# Nanobody substitutions against thiazole synthase

The target was thiazole synthase.

Target sequence: MRIQLNGEPYEVPAGESVAALLSRLELTGRRVAVELNLDIVPRSQHETTALNEGDQVEVVHAIGGG

Starting nanobody sequence: QLQLQESGPGLVKPSETLSLTCTVSGGPVISDYVRLGWIRQPPGKGLEWIGHIDDSGITNYNPSLENRVTISVDTSKNQFSLKLSSVTAADTAVYYCARRELELELGIIDIVRGQGTLVTVSS

This is the structural model for those sequences.
């Protein structure tokens, strides 16, 4: 299944959840913000939100400093 | 406070072009790290990303729609627009515009979305 991740094509298993995507990116447990199709996915919904073919996903994490 | 409002015809004939405008009030349509986008929800289905245009004018469209989609910005009117050509009944949906601003240092995604407008494609 192909999605757009942070502006790049990305392959994920069919039915992959946002939580599973974050685990694949080694971001489990990190403070992240997730946008799916120009909408915020709250952390409480990461495990229950499934991805679909053609979805646009943005994953942003705070890299300190500020 | 930023607000977004969709406008355009609620009924479009098959094979014609669906045209929607999103008017931004309470702030500028374009600023750094902004994406201006369109999403839709067909009856009984989930949200579908249509595409966006960023603050540099670069567009990115859903591959399933890309040959029919044009998104553009008119900064003089503080608006952005969607054109979807060659529509069929499958394009019937509630259409939403959205403005996403990114705060990189804090890792925050700030999205303002319109209330949505139903567009029906009727033969």
């Amino acid at each position: 299944m192909r999605i757009q991740l942070n502006g790049e094509p990305y392959e994920v298993p069919a039915g992959e959840s946002v939580a599973a995507l974050l685990s694949r990116l080694e971001l489990t447990g990190r403070r992240v913000a997730v946008e799916l199709n120009l909408d915020i996915v709250p952390r409480s919904q990461h495990e229950t939100t499934a991805l679909n073919e053609g979805d646009q996903v943005e994953v942003v994490h705070a890299i300190g400093g500020g | 406070q930023l607000q977004l409002q969709e406008s355009g015809p609620g009924l479009v004939k098959p094979s014609e072009t669906l045209s929607l405008t999103c008017t931004v009030s309470g702030g500028p349509v374009i600023s750094d790290y902004v994406r201006l986008g369109w999403i839709r929800q067909p009856p009984g289905k989930g949200l579908e990303w249509i595409g966006h245009i960023d603050d540099s004018g670069i567009t990115n469209y859903n591959p399933s729609l890309e040959n029919r989609v044009t998104i553009s910005v008119d900064t003089s009117k503080n608006q952005f627009s969607l054109k979807l050509s060659s529509v069929t009944a499958a394009d019937t949906a509630v259409y939403y515009c959205a403005r996403r601003e990114l705060e990189l240092e804090l890792g925050i995604i700030d999205i303002v979305r319109g209330q949505g407008t139903l567009v029906t494609v009727s033969s």

Nothing here was measured: every structure and outcome was a computational prediction.

## The acidic patch and its neighbours

Mutant R100H (numbered sequentially along the chain) was flagged as lower in predicted affinity than the starting design. Binder Arg100, in CDR3, had packed against target Glu35 and formed a salt bridge with it. The mutant could not be placed reliably on the target. Histidine is shorter and mostly uncharged, so it probably could not sustain that pairing.

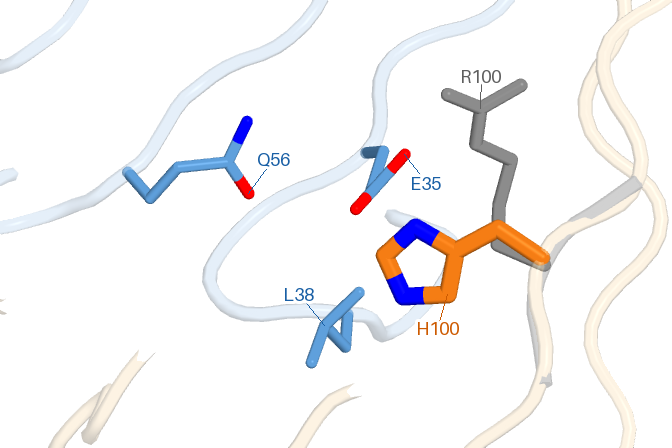
R100H overlaid on the earlier pose, with the old side chain gray, the new one orange, and target Glu35, Leu38 and Gln56 blue. Here and below, any dashes link polar atoms that lie close in one sampled model; a bond that most other predictions lack is treated as absent in the text.

Following H52S+I111Y, the complex showed impaired predicted binding. His52 in the binder's CDR2 had rested against target Gln56, and Ile111 in CDR3 against target Glu35, Leu38, Asp39 and Ile40. Serine may have been too short or tyrosine too bulky, but no dependable pose emerged and the effects could not be separated.

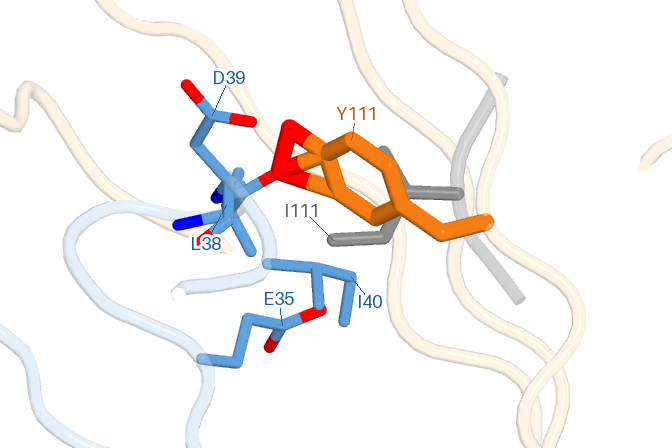
I111Y beside target Glu35, Leu38, Asp39 and Ile40.

The predicted affinity conferred by R100N+G107M trailed that of the current lead, still the starting design. Asparagine removed the charge that had paired with target Glu35. Methionine added bulk where CDR3 Gly107 had only grazed target Ala33, Val60, His61 and Ala62. The mutant's placement was uncertain, and losing the salt bridge was a plausible cause, as with R100H.

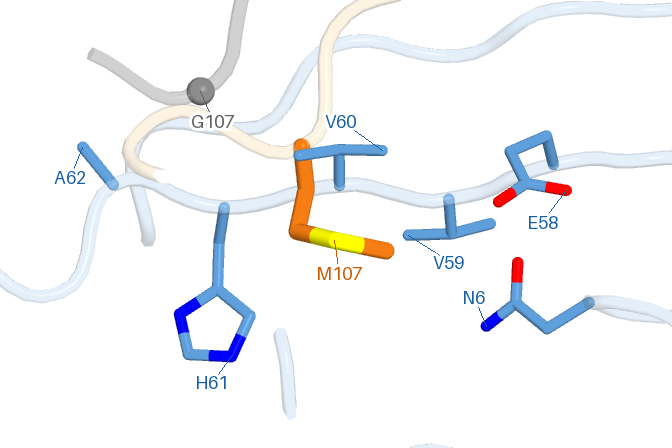
G107M overlaid on the earlier pose, near target Glu58, Val59, Val60, His61 and Ala62.

Mutant R35K registered a rise in predicted affinity and became the current lead. In CDR1, Arg35 had formed a salt bridge with target Glu58, whereas Lys35 paired with Glu35 as well. Binder Arg100 also gained a bridge to target Glu58, while binder Ile111 lost its packing against Glu35. Lysine's smaller charged tip may have let the binder's basic side chains share this acidic patch more easily.

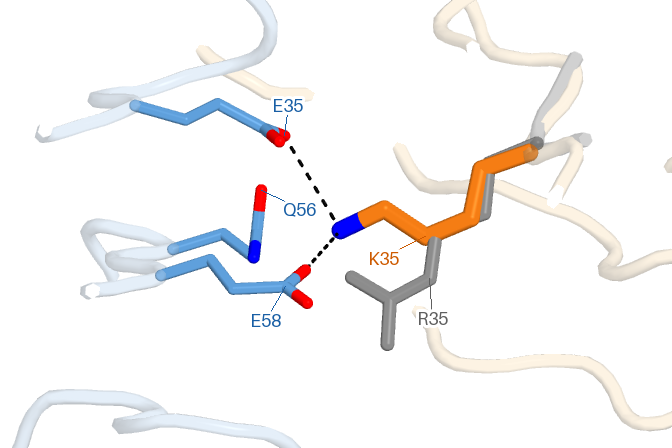
R35K with target Glu35, Gln56 and Glu58.

## The hydrophobic strand surface and adjoining charges

Following L102Y+I109W, modelled binding weakened. In CDR3, Leu102 had lain against target Val60, and Ile109 had covered target Ala33, Val34, Glu35, Ile40 and Val60. Large aromatic rings may have crowded this surface, though the mutant gave no trustworthy pose in which to check.

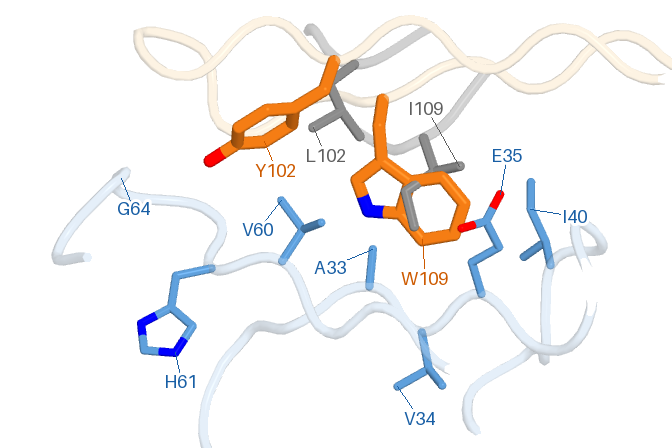
L102Y+I109W near target Ala33, Val34, Glu35, Ile40 and Val60.

The computed affinity of K35R+L106S fell below that of the current lead. The mutant gave up the lysine that bridged target Glu35 and Glu58, along with a CDR3 leucine that only brushed target Ala62. Its binding geometry was unresolved. The decline agreed with the earlier preference for lysine, although Ser106 may have contributed.

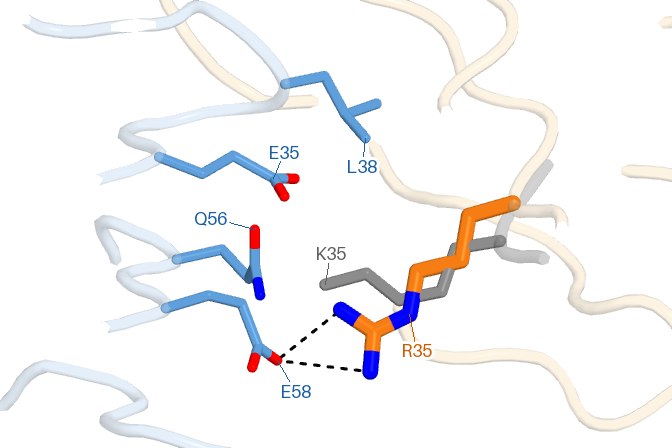
K35R beside target Glu35, Leu38, Gln56 and Glu58.

Mutant G107I was flagged for a large drop in predicted affinity. Binder Gly107 had made only glancing contact with target Ala33, Val60, His61 and Ala62, a largely nonpolar surface that might suit isoleucine. Yet no reliable complex was obtained. Glycine permits backbone shapes that isoleucine resists, so the loop may have been disturbed in this sequence, but the contacts did not establish a cause.

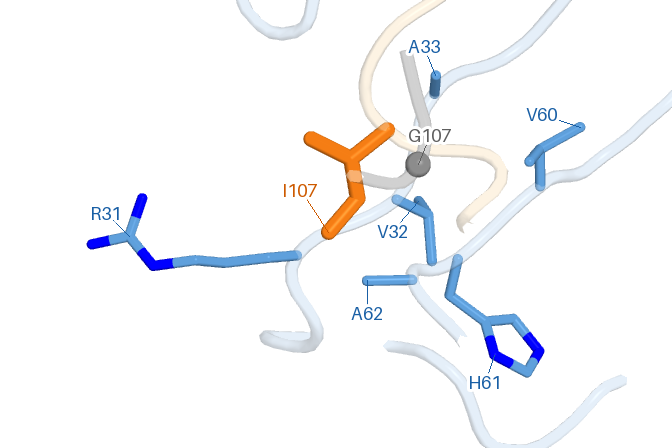
G107I overlaid on the earlier pose, with target Arg31, Val32, Ala33, Val60, His61 and Ala62.

Following E105K+I109M, the complex was predicted to bind less well. CDR3 Glu105 had skimmed target Ala62, Ile63 and Gly64, while Ile109 had sat firmly on the strand surface around target Val34. The mutant reversed a peripheral charge and traded a branched side chain for a flexible one. With its pose in doubt, neither change could be singled out.

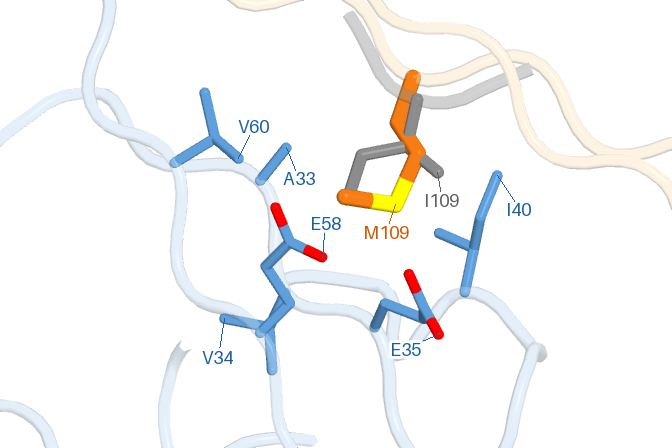
I109M against target Ala33, Val34, Glu35, Ile40, Glu58 and Val60.

The predicted affinity conferred by L104F+I109F roughly equalled that of the current lead, which was retained. Binder Phe109 kept the isoleucine's contacts and also reached target Glu58. CDR3 Leu104 had packed against target Ile63 and shared a backbone-to-backbone hydrogen bond with it, but Phe104 held no lasting contact. A gain at one site may have offset a loss at the other.

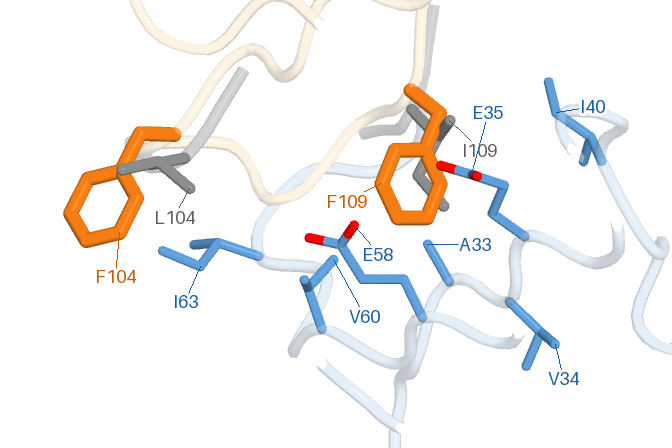
L104F+I109F with target Ala33, Val34, Glu35, Ile40, Glu58, Val60 and Ile63.

## CDR3 along the target's Arg31 and Leu38 loops

Mutant G107I+D110K moved predicted affinity up and became the current lead. Where glycine had made only light contact, binder Ile107 packed against target Arg31, Val32, Ala33, Val60, His61 and Ala62. The backbone of binder Leu106 also gained a hydrogen bond to target Arg31.

G107I alone had fared far worse in the same background, so D110K made the difference between those mutants. The contacts did not explain how, since CDR3 position 110 had no stable target partner before or after. The charge reversal may have favored a loop shape that could seat the isoleucine, but D110K was never tested alone.

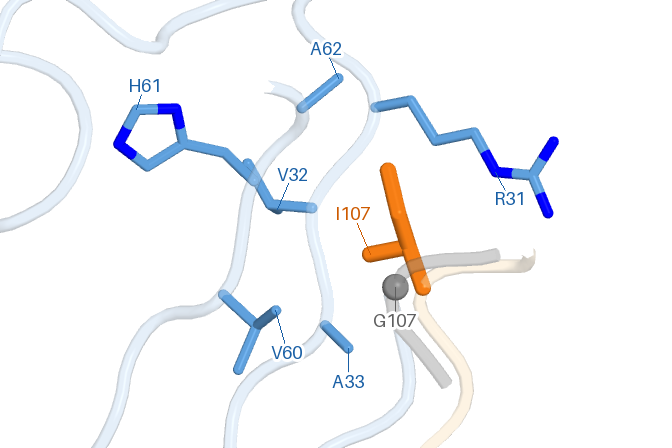
G107I among target Arg31, Val32, Ala33, Val60, His61 and Ala62.

Following H52S+I107L, computed binding was impaired. Binder Ser52 lost the histidine's packing against target Gln56. Binder Leu107 still reached target Arg31, Val32, Val60 and His61, but no longer Ala33 or Ala62. Both substitutions thinned the interface, so either could have contributed.

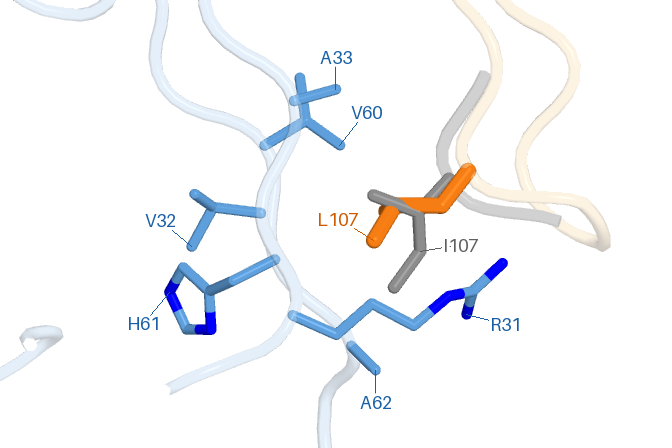
I107L beside target Arg31, Val32, Ala33, Val60, His61 and Ala62.

The modelled affinity of I109F+I111H trailed the current lead's by a wide margin. Binder Phe109 added target Glu58 and Val60 to the contacts Ile109 made in this lead. Binder Ile111 had packed against target Leu38, Asp39 and Ile40, whereas His111 packed only against Ile40 and hydrogen-bonded to the Leu38 backbone. Elsewhere, binder Lys35 and His52 gained contact with target Leu38, and framework Trp49 lost target Gln4. Because I109F had appeared in a neutral mutant, the polar ring at 111 was the likelier liability, though it was not isolated.

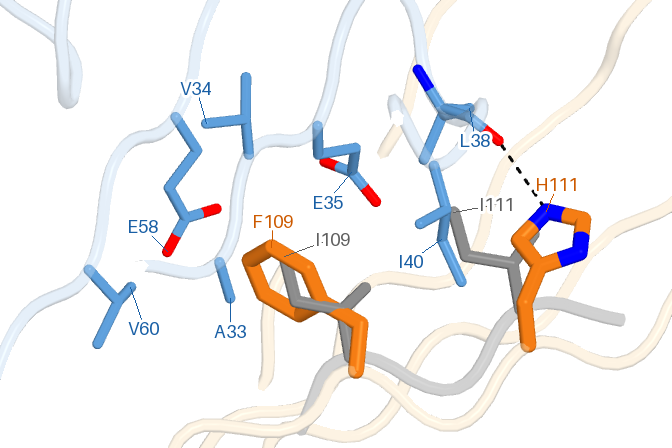
I109F+I111H near target Ala33, Val34, Glu35, Leu38, Ile40, Glu58 and Val60.

Mutant I108E+I111A was flagged as higher in predicted affinity and was carried forward. Binder Ala111 kept only target Ile40, while binder Lys35 and His52 gained packing against target Leu38. CDR3 Ile108 had lacked a steady partner, and Glu108 lightly touched target Arg31 and Ala33. Alanine may have allowed a closer fit, or glutamate may have benefited from the nearby arginine. The new Leu38 contacts were not a sufficient explanation, having also appeared with I109F+I111H.

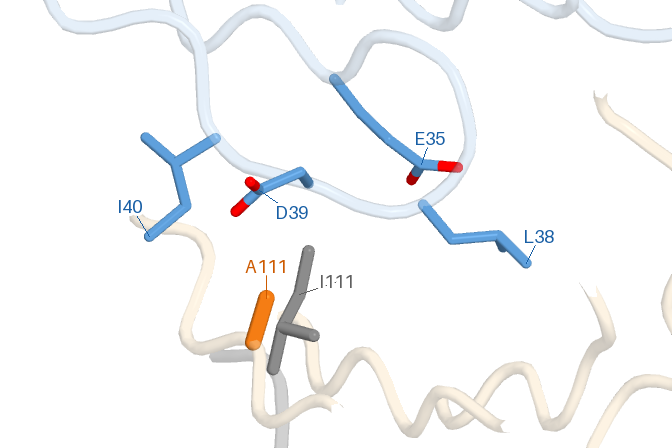
I111A with target Glu35, Leu38, Asp39 and Ile40.

## CDR1 and the CDR3 contact around target Val60

Following V29I+Y33G, the complex showed improved predicted binding, and the mutant became the current lead. Neither CDR1 position touched the target consistently before or after, so the contacts left the gain unexplained. An indirect effect on loop shape was possible.

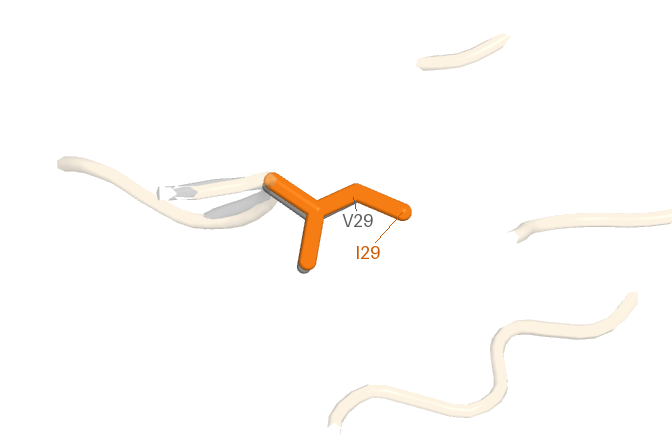
V29I, with no target residue close enough to be drawn.

The predicted affinity conferred by K35R+I107G fell far short of the current lead's. Binder Lys35 had bridged target Glu35 and Glu58 and leaned on Leu38, while binder Ile107 had covered the patch around target Ala33 and Val60. Restoring the starting residues left no credible pose, probably because charge pairing and nonpolar packing were disturbed together.

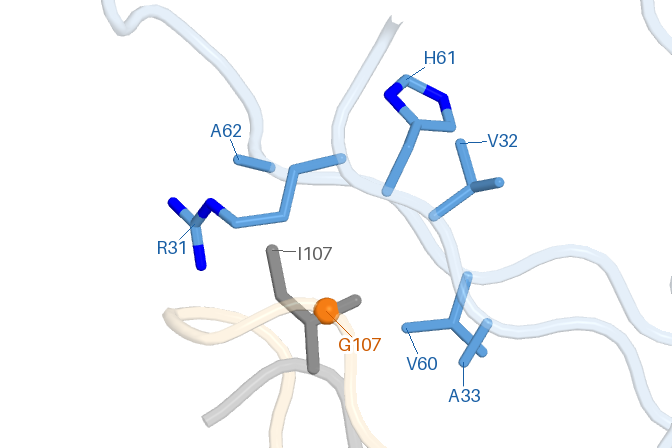
I107G near target Arg31, Val32, Ala33, Val60, His61 and Ala62.

Mutant K35E+I107Q registered a steep fall in computed affinity. It put a negative charge where the binder's lysine had paired with target Glu35 and Glu58, and a polar amide where isoleucine had covered target Val32, Ala33 and Val60. Repulsion and poorer hydrophobic packing were reasonable inferences, although the mutant could not be positioned with any certainty.

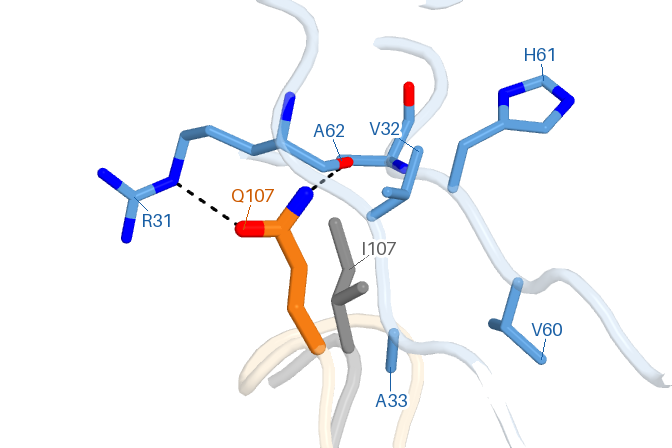
I107Q beside target Arg31, Val32, Ala33, Val60, His61 and Ala62.

Following I107L, predicted binding was essentially unchanged, and the current lead kept isoleucine. Binder Leu107 held on to target Arg31, Val60 and His61 while losing Val32, Ala33 and Ala62, so partial coverage by an aliphatic side chain seemed sufficient. This pointed toward H52S as the cost in H52S+I107L, although the background had since changed.

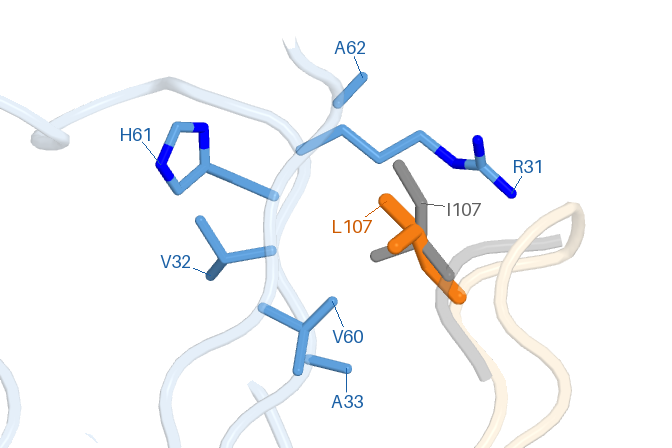
I107L with target Arg31, Val32, Ala33, Val60, His61 and Ala62.

The expected affinity of G37Y+I107L lay far below that of the current lead. CDR1 Gly37 had just grazed target Leu38, and binder Ile107 had covered the Val60 patch; the mutant had no well-defined placement. Since I107L alone was neutral in this background, the loss pointed to G37Y. Tyrosine probably lacked room beside target Leu38, which other binder side chains already surrounded.

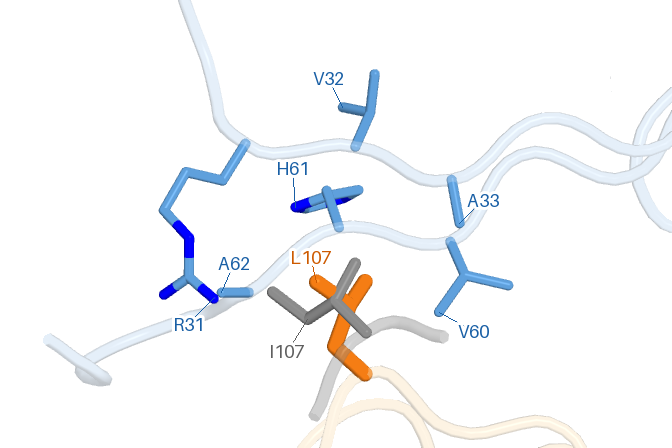
I107L near target Arg31, Val32, Ala33, Val60, His61 and Ala62.

## The whole interface

The best design overall was the lead established by V29I+Y33G. It carried V29I+Y33G+R35K+G107I+I108E+D110K+I111A, had a confidently modelled interface, and was predicted to bind far better than the starting nanobody.

Final sequence: QLQLQESGPGLVKPSETLSLTCTVSGGPIISDGVKLGWIRQPPGKGLEWIGHIDDSGITNYNPSLENRVTISVDTSKNQFSLKLSSVTAADTAVYYCARRELELELIEIKAVRGQGTLVTVSS

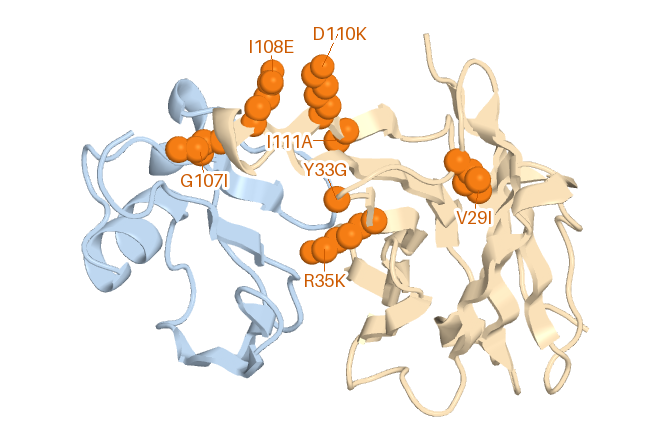
The final complex, with the target pale blue, the binder pale orange, and side chains that differ from the start as orange spheres.

The predictions favored positive charge opposite target Glu35 and Glu58, specifically lysine at binder position 35 and arginine at 100. Beside these, target Leu38 was enclosed by binder Lys35, Ile39, Trp49, His52 and Ala98. Trp49 and His52 also covered target Gln56, and framework Trp49 and Pro63 met target Gln4. Binder positions 39, 49, 63 and 98 were never varied, so their preferences remained unknown.

Along CDR3, the predictions favored medium-sized aliphatic side chains: Leu102 on target Val60, Ile109 across target Ala33 to Glu35 and Ile40, and isoleucine or leucine at 107 between target Arg31 and His61. Ile107 was favorable only in designs that also carried Lys110. Small residues suited binder positions 37 and 111, although Ala111 was tested only with Glu108, just as Ile29 was tested only with Gly33.

The predictions argued most directly against replacing binder Arg100, returning to arginine at 35, putting tyrosine at 37, or introducing Ile107 while keeping Asp110. Evidence from paired substitutions also discouraged an acid at 35, serine at 52, glutamine at 107, rings at 102 or 111, and tryptophan or methionine at 109.